Side-chain swaps in an antibody Fv against plasmid maintenance system killer

The target was the bacterial protein plasmid maintenance system killer. Its site was largely helical, with flanking loops, and mixed charged side chains with hydrophobic patches.

Target sequence: MIESFSHKGLEKSFEKDDNSGLPAQQVAKIRSIMAQLEAASKPEEMNFPGSDYHPLKGKRKGVYSAKVTGNYRITFRFNKKDGNAFDVNYEDYH

Starting Fv: VH: QVQLVQSGAEVKKPGASVKVSCKAFGYTFTYYYIHWVRQAPGQGLEWVGWISPNSGETNYAQKFQGRVTMTRDTSISTAYMELSRLRSDDTAVYYCARYKAYREYLDIWGQGTMVTVSS VL: DIQMTQSPSSVSASVGDRVTIACRASESVYRFLNWYQQRPGKAPQLLIYAASRLQSGVPSRFSGSGSGTDFTLTINSLQPEDFATYYCQQSFNDSYTFGGGTKLEIK

Numbering is sequential along each chain; antibody residues are marked heavy or light, and all others are the target's. Every structure and outcome here was computed, and none has been checked by measurement.

At the start, the heavy chain met target S13 through D17, along with R31, M34, A35 and E38. The light chain lay over the helix end around A39 and reached M1 and F48. Each variant was compared with the working design, the best one up to that point.

1. Heavy S52R gave a much higher predicted affinity. The serine in CDR-H2 had only grazed target D17, whereas arginine packed against it, formed a salt bridge and hydrogen-bonded to its backbone. Reach and a complementary charge probably both helped at this acidic loop. The swap was kept.

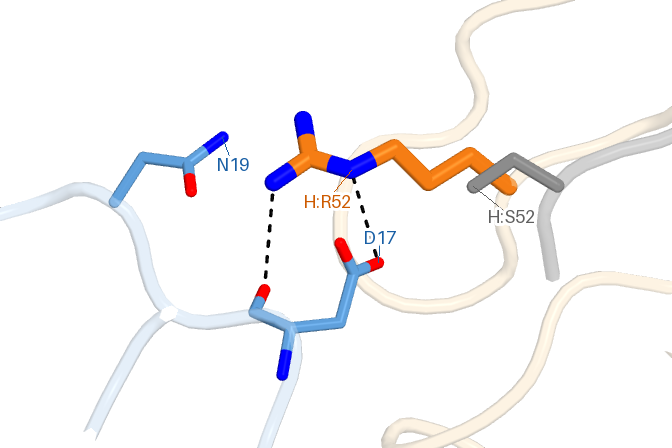
Heavy S52R beside target D17 and N19, with the old side chain gray, the new one orange and target residues blue. Here and below, any dashes link polar atoms that lie close in one sampled model; the discussion ignores those that don't recur across predictions.

2. Light S95P was predicted to be harmless, with no real gain, and was not adopted here. Neither residue at this CDR-L3 position held a lasting contact with the target. Heavy R103 lost its packing against F14, apparently at little cost.

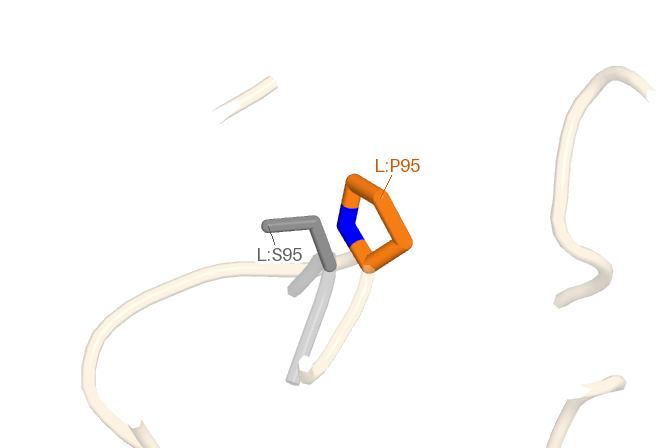
Light S95P, with no target residue near enough to draw.

3. Heavy R103V underperformed in silico. The CDR-H3 arginine had lain against target F14 and E38 and formed a salt bridge with the latter. Valine still touched E38, but it was neutral and no longer reached F14, which likely accounted for the drop.

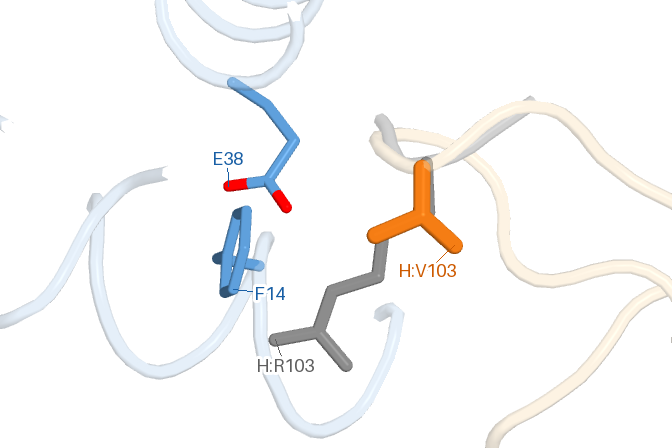
Heavy R103V with target F14 and E38.

4. Light R53Y was disfavored by the calculation. From CDR-L2, arginine had rested against M1 and A39 and hydrogen-bonded to the backbone of E38, A39 and A40, where a target helix ends. Tyrosine merely brushed that region, and packing by heavy R103 on F14 and light F32 on A39 also went. The free carbonyls of a helix end probably suited arginine's donors better than a ring.

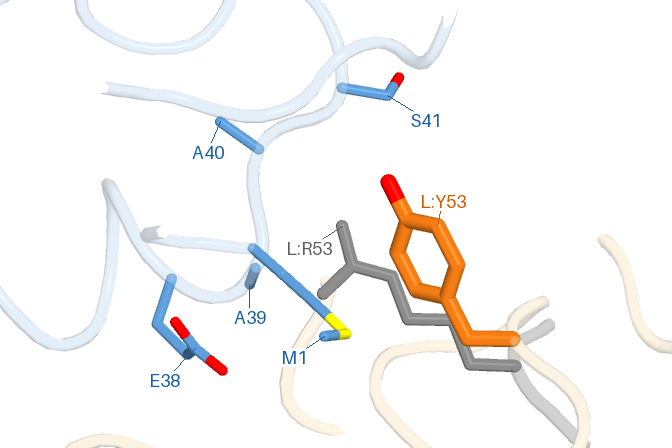
Light R53Y with target M1 and E38 through S41.

5. Light F32L was expected to make a stronger binder and entered the working design. In CDR-L1, phenylalanine had covered target A35, Q36 and A39, while leucine touched only A35. Light Y30 picked up Q36, and heavy R52 lost its packing on D17 but kept the salt bridge. The smaller residue may have fitted the helix more easily, though the contacts alone did not explain the gain.

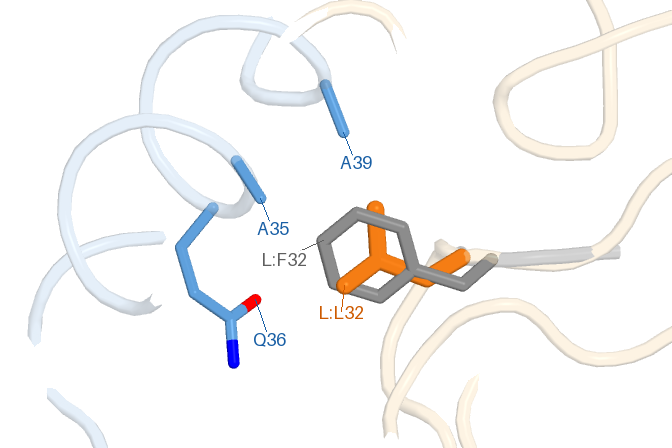
Light F32L against target A35, Q36 and A39.

6. Heavy R103Y lowered predicted affinity sharply. The complex could not be modelled reliably, so the new contacts were unknown. Tyrosine could not have supplied the salt bridge to target E38, and its ring may have fitted poorly beside F14.

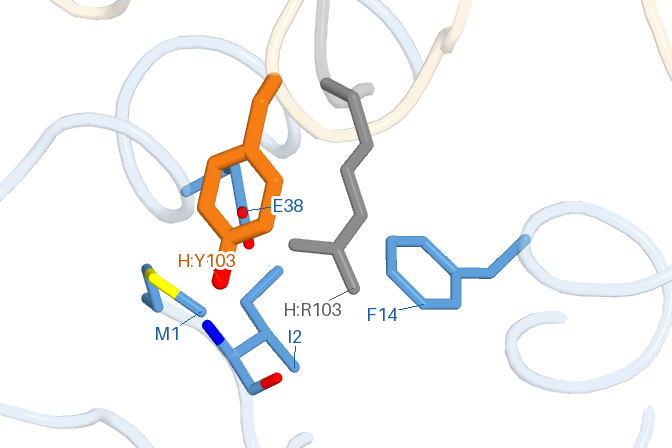
Heavy R103Y laid onto the earlier pose, near target M1, I2, F14 and E38.

7. Heavy R103W was also strongly disfavored by the calculation, again without a trustworthy placement. With valine and both aromatics falling short, the position seemed to need a flexible, positive partner for target E38 more than hydrophobic surface.

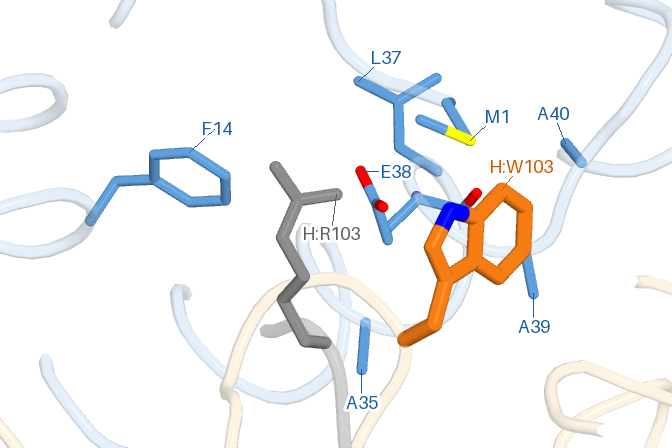
Heavy R103W laid onto the earlier pose, with target residues including F14, A35 and E38.

8. Heavy Y102L was predicted to be very harmful. This CDR-H3 tyrosine had nestled among target S13, F14, R31 and M34 and hydrogen-bonded to S13. Leucine kept the other packing but lost S13 entirely, and heavy K100 let go of F14 and E15. The tyrosine may therefore have both anchored itself and positioned the surrounding loop.

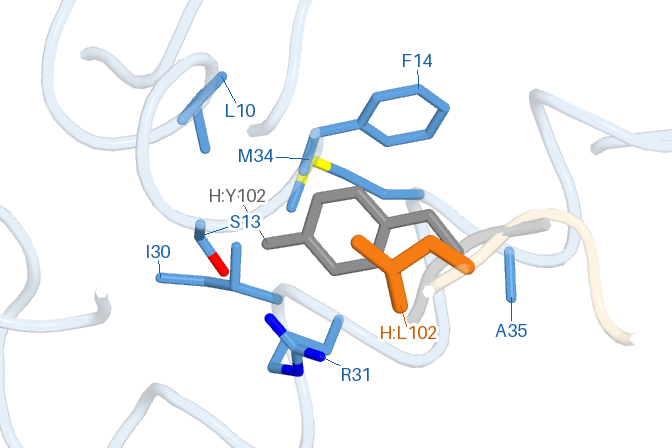
Heavy Y102L among target residues including S13, F14, R31 and M34.

9. Heavy Y102R underperformed badly in silico. No dependable pose emerged, but putting a charge where the ring had met target F14 and M34, close to the positive R31, was plausibly costly.

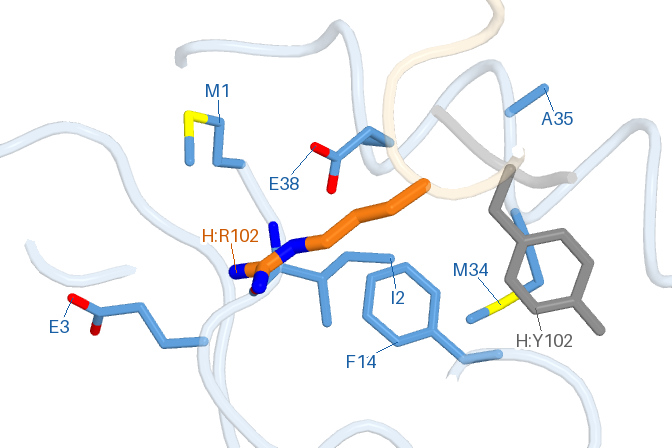
Heavy Y102R laid onto the earlier pose, with target residues including F14, M34 and E38.

10. Heavy K100L was expected to yield a far weaker binder, and its placement was uncertain. Lysine had reached from CDR-H3 to hydrogen-bond with the backbone of target F14 and E15. A leucine side chain cannot donate such bonds, which was the likely problem.

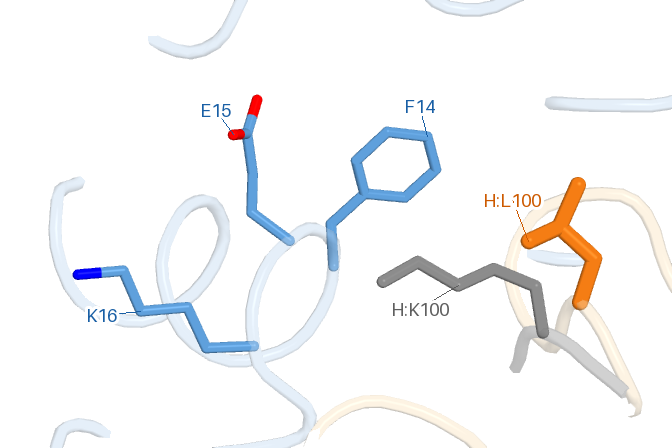
Heavy K100L laid onto the earlier pose, beside target F14, E15 and K16.

11. Heavy Y31R/light R31N had a much lower predicted affinity. Heavy Y31 in CDR-H1 had leaned on target K16, and light R31 in CDR-L1 had hydrogen-bonded to the backbone of A39. With both changed and no reliable model of the complex, the loss could not be assigned to either swap.

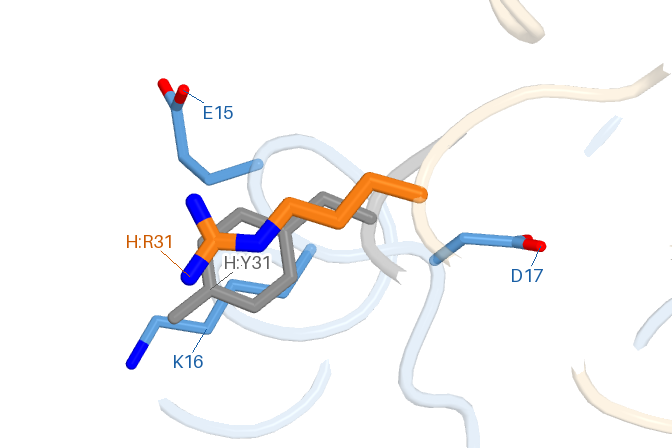
Heavy Y31R near target E15, K16 and D17.

12. Heavy R52S, a return to the starting residue, was predicted to be harmful. Serine did hydrogen-bond to target D17 this time, but the salt bridge and backbone bond were gone. A neutral polar contact appeared to be an incomplete substitute.

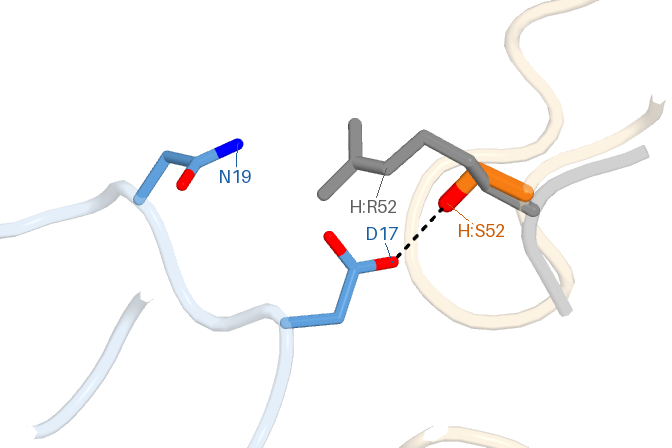
Heavy R52S beside target D17 and N19.

13. Heavy Y31W/heavy R52H was heavily disfavored by the calculation. Tryptophan still lay on target K16, and histidine packed against D17 and hydrogen-bonded to its side chain and backbone. However, the salt bridge disappeared, as did the heavy N54 bond to the D17 backbone and heavy K100 packing on E15. The lost charge may have contributed, but neither swap was tested alone.

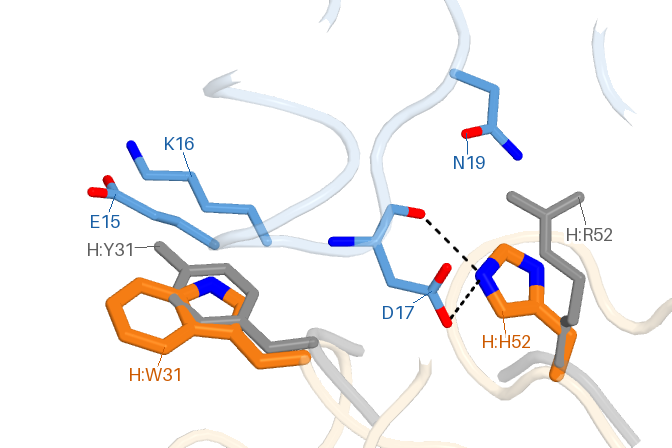
Heavy Y31W/heavy R52H with target E15, K16, D17 and N19.

14. Light R31T was expected to give a much weaker binder. Arginine had hydrogen-bonded to the backbone of target A39, which threonine scarcely reached. A long donor thus seemed important here, and its removal may also have hurt variant 11.

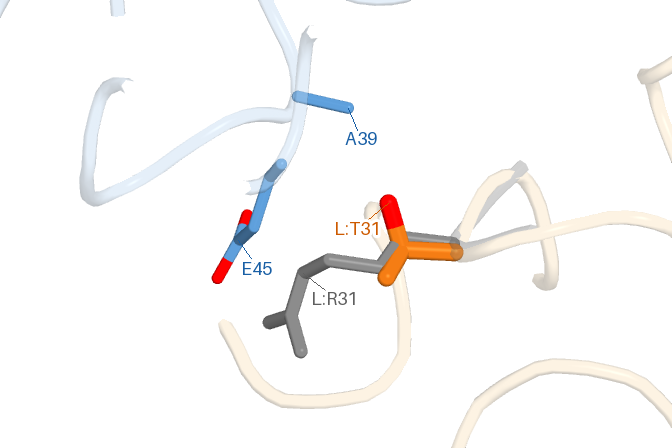
Light R31T with target A39 and E45.

15. Heavy Y99L/light S95P outperformed the working design in silico, and both swaps were carried forward. In CDR-H3, leucine gave up the tyrosine's hydrogen bond to target R31 and made only glancing contact, while light P95, like the serine, had no stable target partner. The proline's neutral result in variant 2 pointed toward the leucine, although that was on an earlier background. The contacts did not explain the improvement.

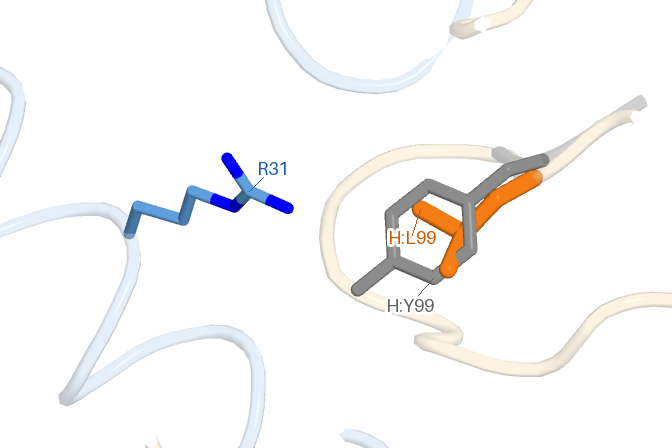
Heavy Y99L beside target R31.

16. Heavy Y31R, now alone, lowered predicted affinity. Arginine still packed against target K16 but brought positive charges together, a probable source of repulsion that tyrosine had avoided. Heavy Y33 also lost its packing on D17, and light Y96 its hydrogen bond to target R31.

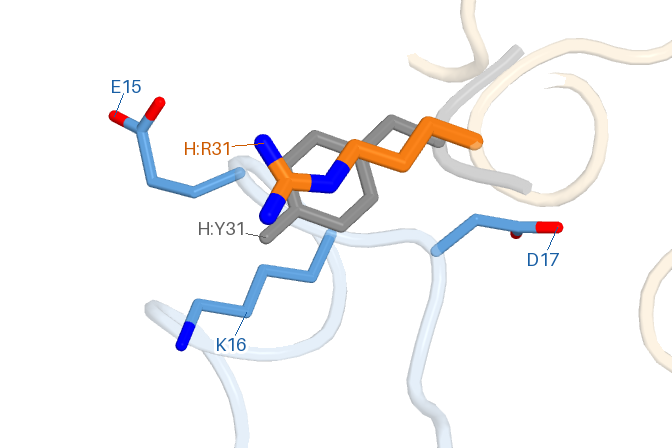
Heavy Y31R with target E15, K16 and D17.

17. Light R53I was predicted to be severely harmful. Isoleucine made no persistent contact, giving up the packing on target A39 and the backbone bonds to E38, A39 and A40. As with tyrosine earlier, a largely hydrophobic side chain seemed unable to replace arginine at the helix end.

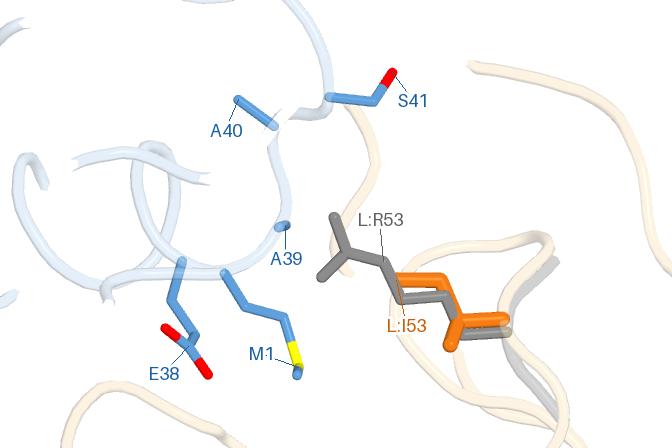
Light R53I with target M1 and E38 through S41.

18. Heavy K100Q left predicted affinity about unchanged, so lysine stayed. Glutamine retained the backbone hydrogen bond to target F14 but lost the E15 contacts, while light R31 gained packing on A39. Set beside the leucine result, this suggested that a hydrogen-bond donor mattered more here than a charge.

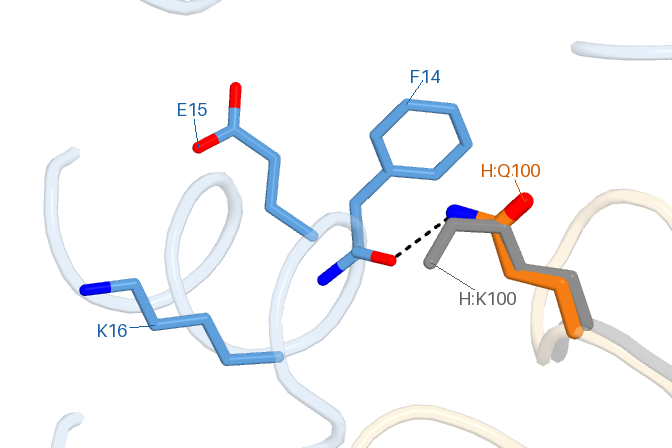
Heavy K100Q beside target F14, E15 and K16.

The best design was variant 15, carrying heavy S52R/Y99L and light F32L/S95P. Its predicted affinity was far higher than that of the start, and its interface was modelled with confidence.

Final Fv: VH: QVQLVQSGAEVKKPGASVKVSCKAFGYTFTYYYIHWVRQAPGQGLEWVGWIRPNSGETNYAQKFQGRVTMTRDTSISTAYMELSRLRSDDTAVYYCARLKAYREYLDIWGQGTMVTVSS VL: DIQMTQSPSSVSASVGDRVTIACRASESVYRLLNWYQQRPGKAPQLLIYAASRLQSGVPSRFSGSGSGTDFTLTINSLQPEDFATYYCQQSFNDPYTFGGGTKLEIK

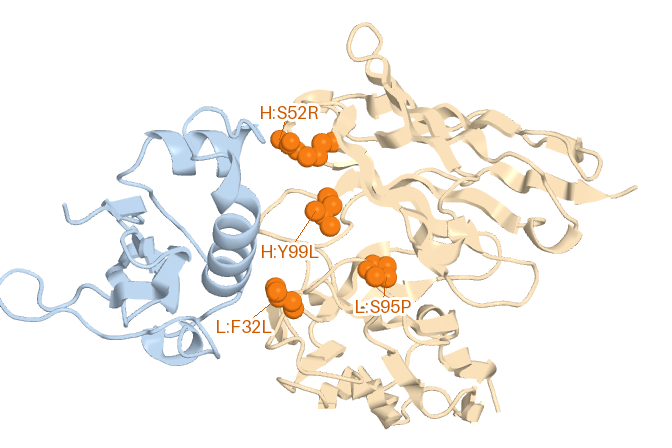
The final complex, with the target pale blue, the binder pale orange and side chains that differ from the start as orange spheres.

Against this target, the predictions favored long, positive side chains at acidic groups and exposed backbone: heavy R52 at D17, heavy R103 at E38, light R53 at the helix end from E38 to A40, and light R31, which bonded to A39 earlier and paired with E45 in the final model. They also favored tyrosine at heavy 102, among S13, F14, R31 and M34, a donor such as lysine or glutamine at heavy 100, and tyrosine over arginine at heavy 31, beside K16. Leucine was preferred to an aromatic at light 32 and, alongside light P95, at heavy 99. They disfavored trading the key hydrogen-bond donors for short or hydrophobic residues, putting rings at heavy 103, and adding positive charge beside the target's own K16 or R31.